# Minibinder variants against immunity protein Imm6

A phenylalanine on one helix of immunity protein Imm6, from Thermoactinomycetaceae, offers its ring to a binder amid charged and polar neighbours. From there the site runs across an acidic loop to a hydrophobic patch.

Target sequence: MRWYEKVNIDAKAAYFLALSDKIIDKLTPYENWYSIARSTLDLCWEWVEDKKVDEDDIYMKVNDEDEGFFMVGLAEIDPFQGNSQAESAYWCIFGAVSYVIWLGHILNNKENELPQELESLDDEFNEQRFMEEIRKVEGYREEWSECLKQYLLENYPAGSDRKIKREELLRLIA

Starting minibinder, 67 residues: RREIRKKMSFEDKEAYYEKEFFYAAMQSKFKGMSKEEIKKRAKKLIDTHPDSLSPARLKVLEIFKSL

Backbone model:
């Protein structure tokens, strides 16, 4: 049984969001991209921490024609002009955010309402693609992954209702 | 449809996800444009990015170029 099958749904999301917080600074040379990515991660954390937004809110934000994190990044063929660090960071965050949207649909029994581009997402593919990308990012430390998994398995097991705090996880991998 | 994708290799899943996300983005980008403008823009994207389009993205742009 894989680790993500043993933790609650919030912990599944929080793992990738916490790792995304650690590498988002690769986007700082691109102020507009950094700003959009930051606000998108913040919205996903609001979903994790207290569900004051839902999967539809996040989906609408990231697909906004002018400021959507997915739309802006996908509409430009080479937005980072060969900066592989920024590109890998973007795709890590992209994966984490798409996973949150997917998990939100599952949580609310809305799999029939999944946008077509999310229909084939699953836990294994999400983890494999995310980990492949983050390992390309300079400064990524594998112990962040190990510490997060151990902590989440111990404190947020499947079926638990314990609320996750962003700062708790970020302090753990500081 | 979901059962079929469970049997796909990781690389095939990756290509499928890229194709689907890029297609949705291009539909939004081209929203409200005529067929002729869409074809022109798709052709321009292909011609100006000959070495930076993945196979999945190229497939999507060829669909729009051929409208």
């Amino acid at each position: 049984m894989r680790w993500y099958e043993k933790v609650n749904i919030d912990a599944k999301a929080a793992y990738f969001l916490a790792l995304s917080d650690k590498i988002i600074d690769k986007l700082t040379p691109y102020e507009n991209w950094y700003s959009i990515a930051r606000s998108t991660l913040d919205l996903c954390w609001e979903w994790v921490e207290d569900k004051k937004v839902d999967e539809d809110d996040i989906y609408m934000k990231v697909n906004d024609e002018d400021e959507g994190f997915f739309m802006v990044g996908l509409a430009e063929i080479d937005p980072f002009q060969g900066n592989s660090q920024a590109e890998s960071a973007y795709w890590c965050i992209f994966g984490a955010v798409s996973y949150v949207i997917w998990l939100g649909h599952i949580l609310n029994n809305k799999e029939n309402e999944l946008p077509q581009e999310l229909e084939s997402l699953d836990d294994e593919f999400n983890e494999q693609r995310f980990m492949e990308e983050i390992r390309k990012v300079e400064g990524y430390r594998e112990e962040w992954s190990e510490c997060l998994k151990q902590y989440l398995l111990e404190n947020y097991p499947a079926g638990s209702d314990r609320k996750i705090k962003r700062e708790e996880l970020l302090r753990l991998i500081a | 449809r979901r059962e079929i994708r469970k049997k796909m290799s990781f690389e095939d899943k990756e290509a499928y996800y890229e194709k689907e996300f890029f297609y949705a983005a291009m539909q939004s980008k081209f929203k409200g444009m005529s067929k002729e403008e869409i074809k022109k823009r798709a052709k321009k994207l292909i011609d100006t990015h000959p070495d930076s389009l993945s196979p999945a993205r190229l497939k999507v742009l060829e669909i729009f170029k051929s409208l």

That ring is the target's Phe125, and the binder's second helix stretches from it to the patch around target Leu74. Below, residues numbered 59 or higher belong to the target, and all others to the binder. All structures and outcomes here are computed rather than measured, so real binding may differ.

## 1. Y17M and K44E

Binder Tyr17, in the second helix, hydrogen-bonds to the backbone of target Ser120 and Leu121 and rests against both residues and Phe125. Lys44, in the third helix, has no steady target contact. For this double mutant, binding probably improves.

Met17 stays against Leu121 and Phe125 without the hydrogen bonds, Glu44 makes no steady contact, and binder Ala25 loses touch with Met71. A flexible hydrophobic side chain may suit position 17, although neither change is tested alone. Both are carried forward.

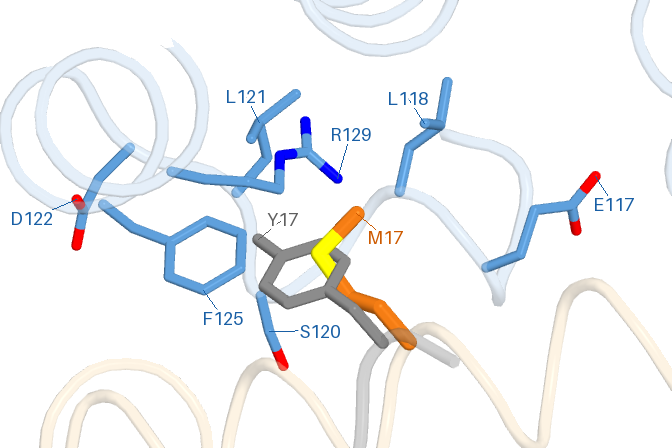
Y17M, with the old side chain in gray, the new one in orange, and target residues including Ser120, Leu121 and Phe125 in blue. Throughout, dashed lines are the polar contacts of just the one model drawn; the text follows the consensus of the predictions, so the two can differ.

## 2. K29H

Lys29, in the binder's second helix, only grazes target Ala75. Comparing K29H with the best design so far, the predicted advantage goes to the existing design. Histidine grazes the same residue, so the contacts do not explain the loss.

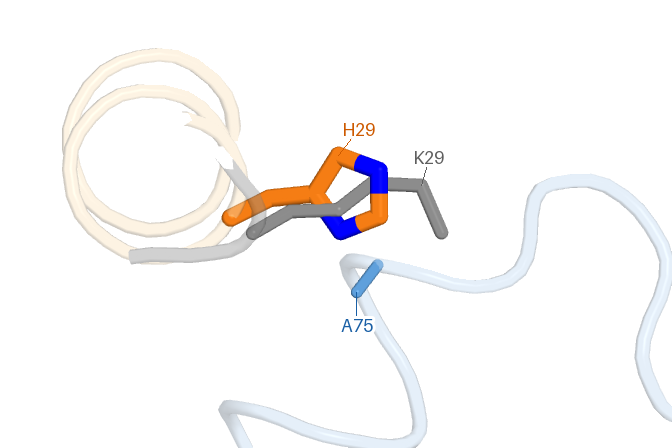
K29H beside target Ala75.

## 3. A24N

Ala24, also in the second helix, is in marginal contact with target Met71. The expected effect of A24N on binding is to improve it.

Asn24 hydrogen-bonds to target Glu117, and binder Lys13 gains a hydrogen bond to the Ser120 backbone. The amide probably helps by offering a donor to a carboxylate, which alanine's methyl group cannot do. The change is kept.

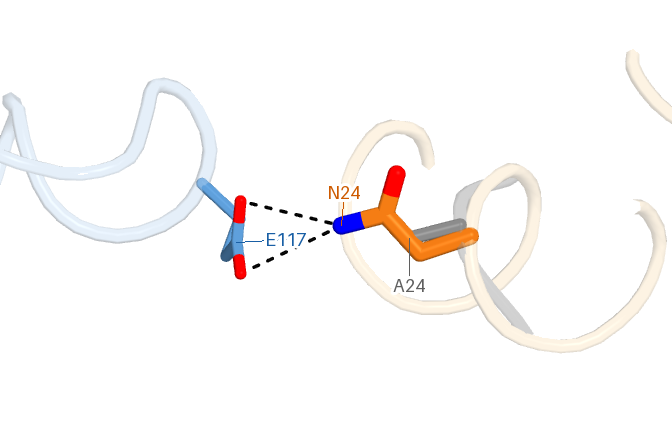
A24N with target Glu117.

## 4. F22M

Binder Phe22 lies against Ile77 in a target loop. Swapped into the best design so far, F22M is predicted to impair binding severely.

Met22 touches Leu74 instead, while binder Arg57 contacts Ile77 and hydrogen-bonds to the backbone of Leu74 and Glu76. These additions apparently cannot replace a broad, rigid ring against the isoleucine. Phe22 stays.

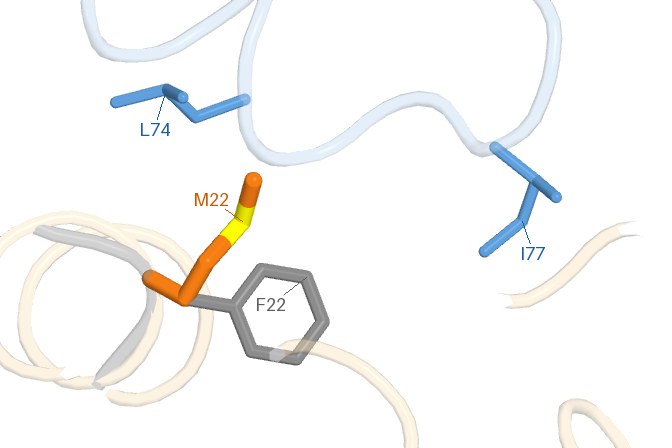
F22M with target Leu74 and Ile77.

## 5. F10K

Phe10, early in the binder's second helix, sits against target Phe125, Gln128, Arg129 and Glu132. Here F10K lowers predicted binding.

Lys10 still reaches Phe125 and Gln128 and forms a salt bridge with Glu132, but loses Arg129. Covering this helix face seems to be worth more than pairing with its charge.

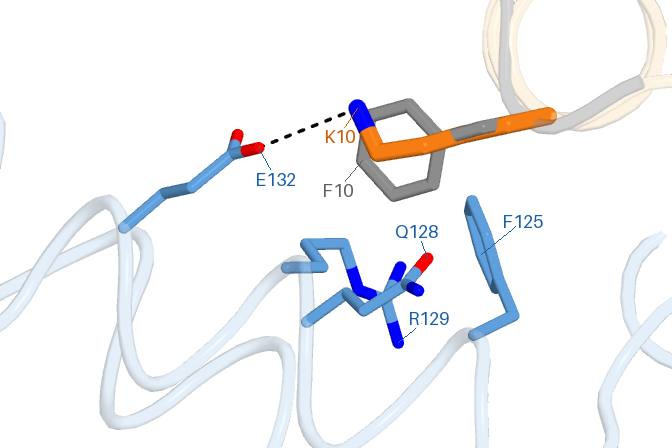
F10K facing target Phe125, Gln128, Arg129 and Glu132.

## 6. F21P

Binder Phe21 nestles among target Phe70, Leu74, Phe94, Glu117 and Leu118. For the F21P mutant, binding probably deteriorates sharply.

The binder can no longer be placed reliably on the target. Proline removes the ring from a largely hydrophobic pocket and tends to disrupt helices, and either effect could be responsible.

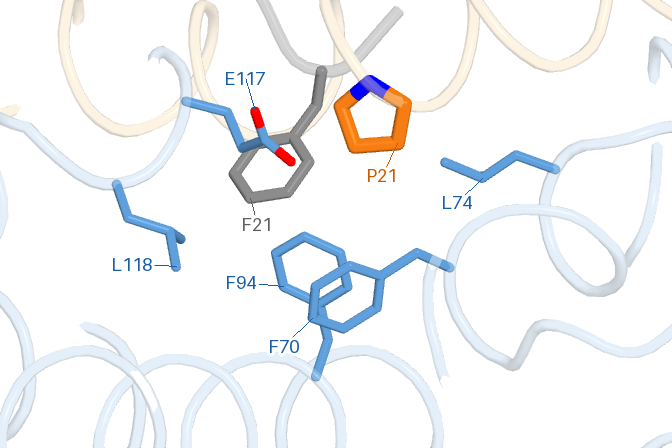
F21P with target Phe70, Leu74, Phe94, Glu117 and Leu118.

## 7. R2A

Arg2, in the binder's first helix, hydrogen-bonds to the target's Glu119 backbone in the starting design but has no lasting contact in the best design so far. Between that design and R2A, predicted binding is a tie. Alanine has no steady partner either, suggesting there is little to lose here. The change is not adopted.

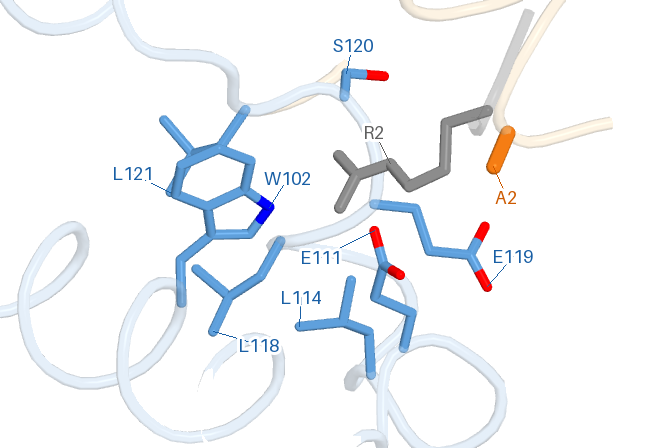
R2A with target residues including Leu118, Glu119 and Ser120.

## 8. R5K

Binder Arg5 leans on target Glu119 and Ser120 and forms a salt bridge with the glutamate. What R5K does to modelled binding is essentially nothing. Lysine preserves the salt bridge and the Ser120 contact, so either positive side chain appears to serve. Arg5 is retained.

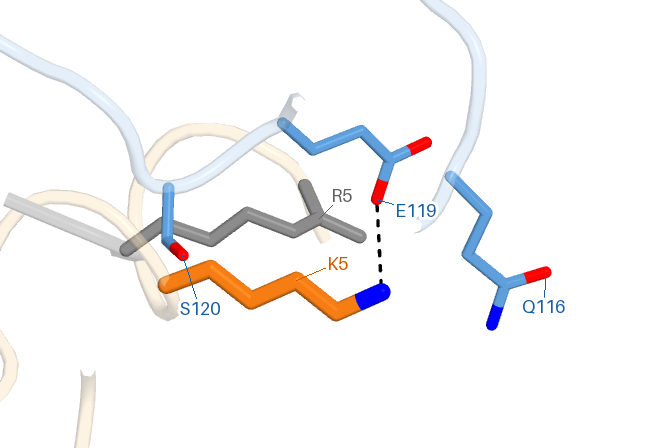
R5K near target Gln116, Glu119 and Ser120.

## 9. F10V

This change replaces the binder ring that covers target Phe125, Gln128, Arg129 and Glu132. Introduced into the best design so far, F10V is expected to weaken binding greatly.

Val10 reaches only Phe125. Together with the milder loss for the longer lysine, this suggests that position 10 needs reach and surface area. Valine's low helix propensity may add to the cost.

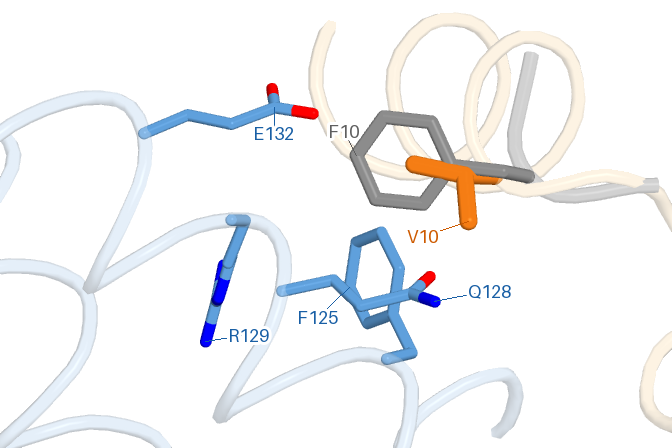
F10V opposite target Phe125, Gln128, Arg129 and Glu132.

## 10. K6N

Lys6, in the binder's first helix, makes no consistent contact with the target. Here K6N keeps computed binding steady. Asn6 merely brushes target Leu121 and Asp122, probably too lightly to matter, and Lys6 remains.

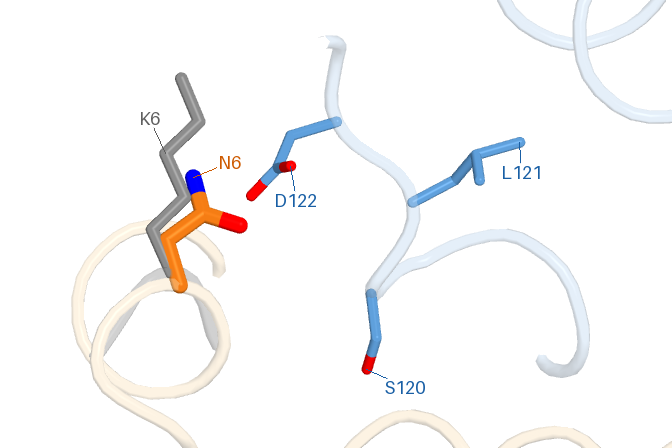
K6N near target Ser120, Leu121 and Asp122.

## 11. R2W

Binder Arg2, still without a stable partner, becomes tryptophan. For the R2W mutant, binding probably persists unchanged. The indole settles against target Glu119, but since neither a small nor a large replacement matters, the position appears peripheral. Arg2 stays.

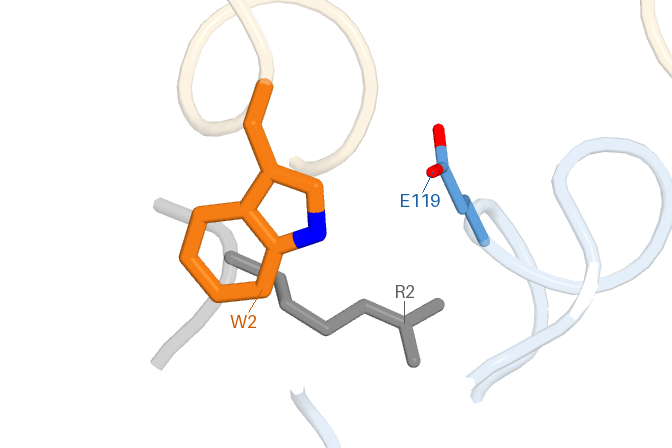
R2W beside target Glu119, with the previous binder superimposed on the new pose.

## 12. N24Y

Binder Asn24 donates a hydrogen bond to target Glu117. Set against N24Y, the best design so far has the advantage in predicted binding.

Tyr24 gives up that bond and lies against Asn63 and Met71, while binder Tyr16 gains contact with Ser120. As with the comparison to alanine, a short, well-placed polar group seems preferable to packing alone.

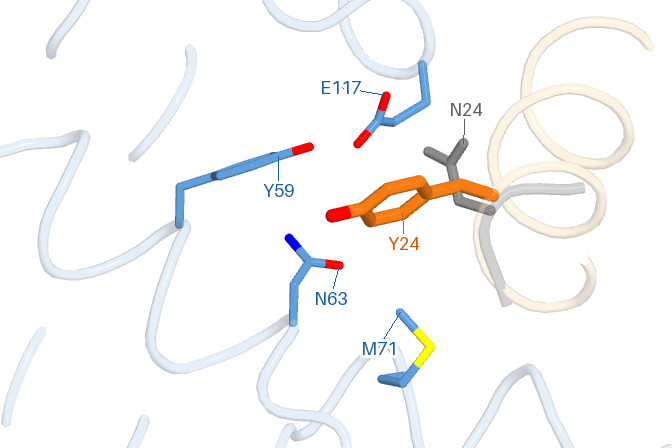
N24Y among target Tyr59, Asn63, Met71 and Glu117.

## 13. S28I

Ser28, late in the binder's second helix, touches target Met71. Relative to the best design so far, the modelled effect of S28I is to improve binding.

Ile28 keeps Met71 and extends to Asn63 and Glu65. Binder Asn24 gains a hydrogen bond to Asn63, and Tyr16 and Met17 both meet Ser120, although Lys31 loses its salt bridge with Glu65. The larger hydrophobic side chain may fill spare room and seat the helix more closely. The change is carried forward.

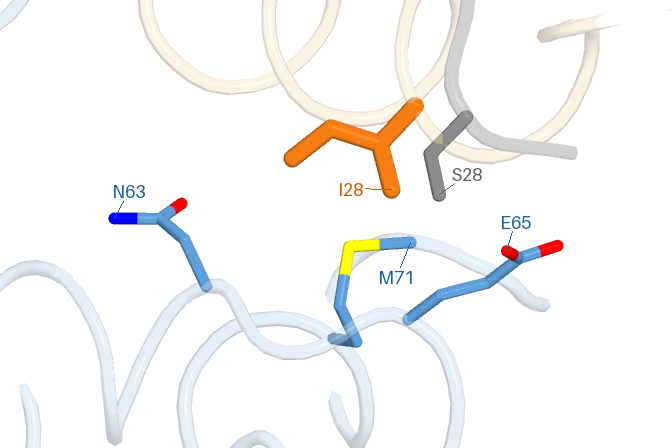
S28I with target Asn63, Glu65 and Met71.

## 14. A25Y and K29W

Binder Ala25 now rests on target Met71 and Leu74, while Lys29 hydrogen-bonds to the Ala75 backbone and forms a salt bridge with Glu76. Placed in the best design so far, A25Y and K29W are predicted to impair binding heavily.

Tyr25 touches Met71 and Ala75 but not Leu74, Trp29 finds no steady partner, and binder Met26 loses Ala75. Crowding at position 25 and lost polar contacts at 29 are both plausible causes, and this mutant cannot separate them.

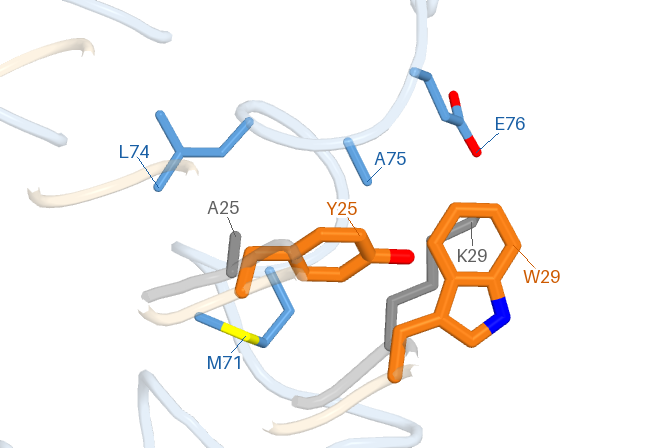
A25Y and K29W with target Met71, Leu74, Ala75 and Glu76.

## 15. F21W

Binder Phe21 occupies the pocket formed by target Phe70, Leu74, Phe94, Glu117 and Leu118. Here F21W lowers expected binding.

Trp21 hydrogen-bonds to the Phe70 backbone and contacts Leu74, Trp91, Phe94 and Glu117, but leaves Leu118. Elsewhere, binder Tyr16 and Arg57 gain hydrogen bonds, while Lys13 and Glu20 lose theirs to Ser120 and Gln116, and Met17 parts from Ser120. The larger ring probably fits only by shifting the rest of the interface.

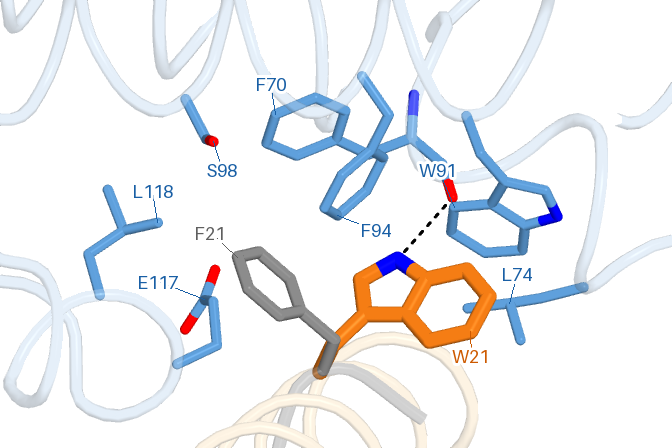
F21W among target residues including Phe70, Leu74, Trp91 and Phe94.

## 16. K13L and R57G

Binder Lys13 forms a salt bridge with target Asp122, hydrogen-bonds to the Ser120 backbone and lies along Phe125. Arg57, in the fourth helix, hydrogen-bonds to the backbone of target Gly73. With K13L and R57G together, binding probably deteriorates greatly.

No dependable pose emerges. Both changes remove a positive charge and a hydrogen-bond donor facing an acidic target, and glycine may also loosen its helix, so neither can be singled out.

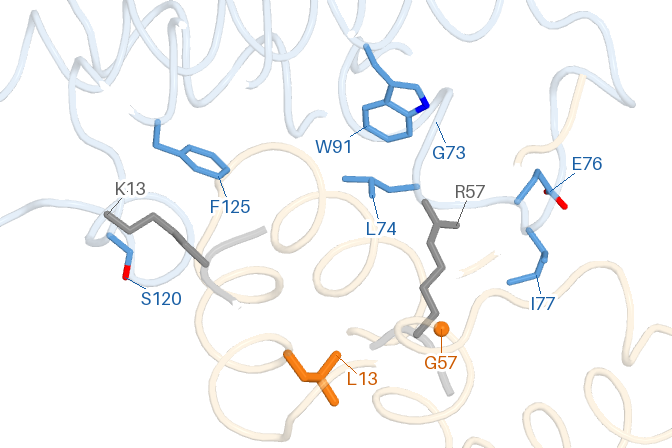
K13L and R57G, overlaid on the earlier design's pose, with target residues including Gly73, Ser120 and Phe125.

## 17. E14P and F21V

Binder Glu14 touches target Phe125 and forms a salt bridge with Arg129, though it lies near the like-charged Glu132. Phe21 fills the pocket beside target Phe70 and Phe94. Between this double mutant and the best design so far, predicted binding favors the latter by a wide margin.

The mutant's placement is too uncertain to assign contacts. Proline may distort the second helix and valine may underfill the pocket, but their separate shares are unknown.

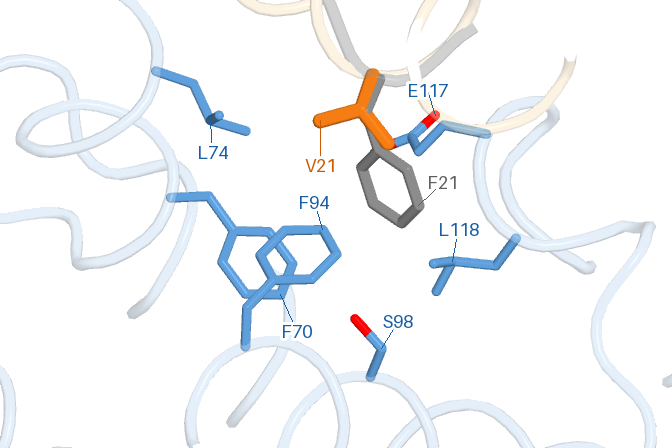
F21V with target residues including Phe70, Leu74, Phe94 and Leu118.

## The resulting design and the target's preferences

The best design overall is mutant 13, which carries Y17M, A24N, S28I and K44E. It is predicted to bind far better than the start, with a confidently modelled interface.

Final sequence: RREIRKKMSFEDKEAYMEKEFFYNAMQIKFKGMSKEEIKKRAKELIDTHPDSLSPARLKVLEIFKSL

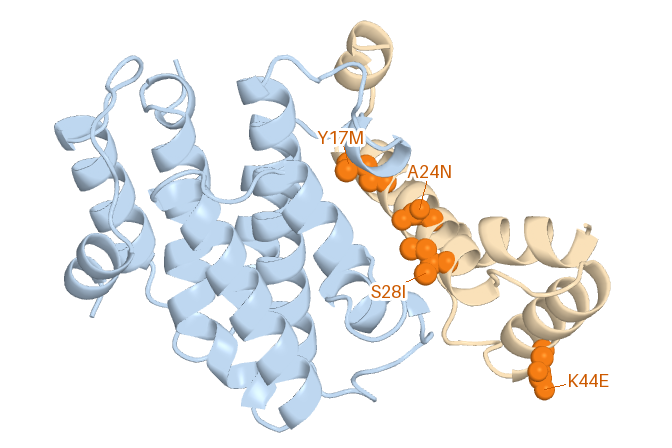
The whole final complex, with the target in pale blue, the binder in pale orange, and side chains that differ from the start as orange spheres.

The predictions favor an interface carried by the binder's second helix, with phenylalanine at positions 10, 21 and 22. These rings respectively cover the target helix around Phe125, fill the pocket by Phe70 and Phe94, and lie against Leu74 and Ile77. Alongside them, the favored residues are a short hydrogen-bond donor at 24, facing Glu117 and Asn63, and a hydrophobic isoleucine at 28, against Met71.

Support for methionine at 17, a small residue at 25 and positive charges at 13 and 57 is less direct, because it comes from paired changes. Lysine is preferred to histidine at 29, while positions 2, 5 and 6 in the first helix are indifferent to the changes tried.

The predictions argue against proline within the second helix, against replacing its anchoring phenylalanines, and against oversized rings at 21 or 24. On this target, a new salt bridge or hydrogen bond is not expected to repay the loss of a well-fitted aromatic side chain.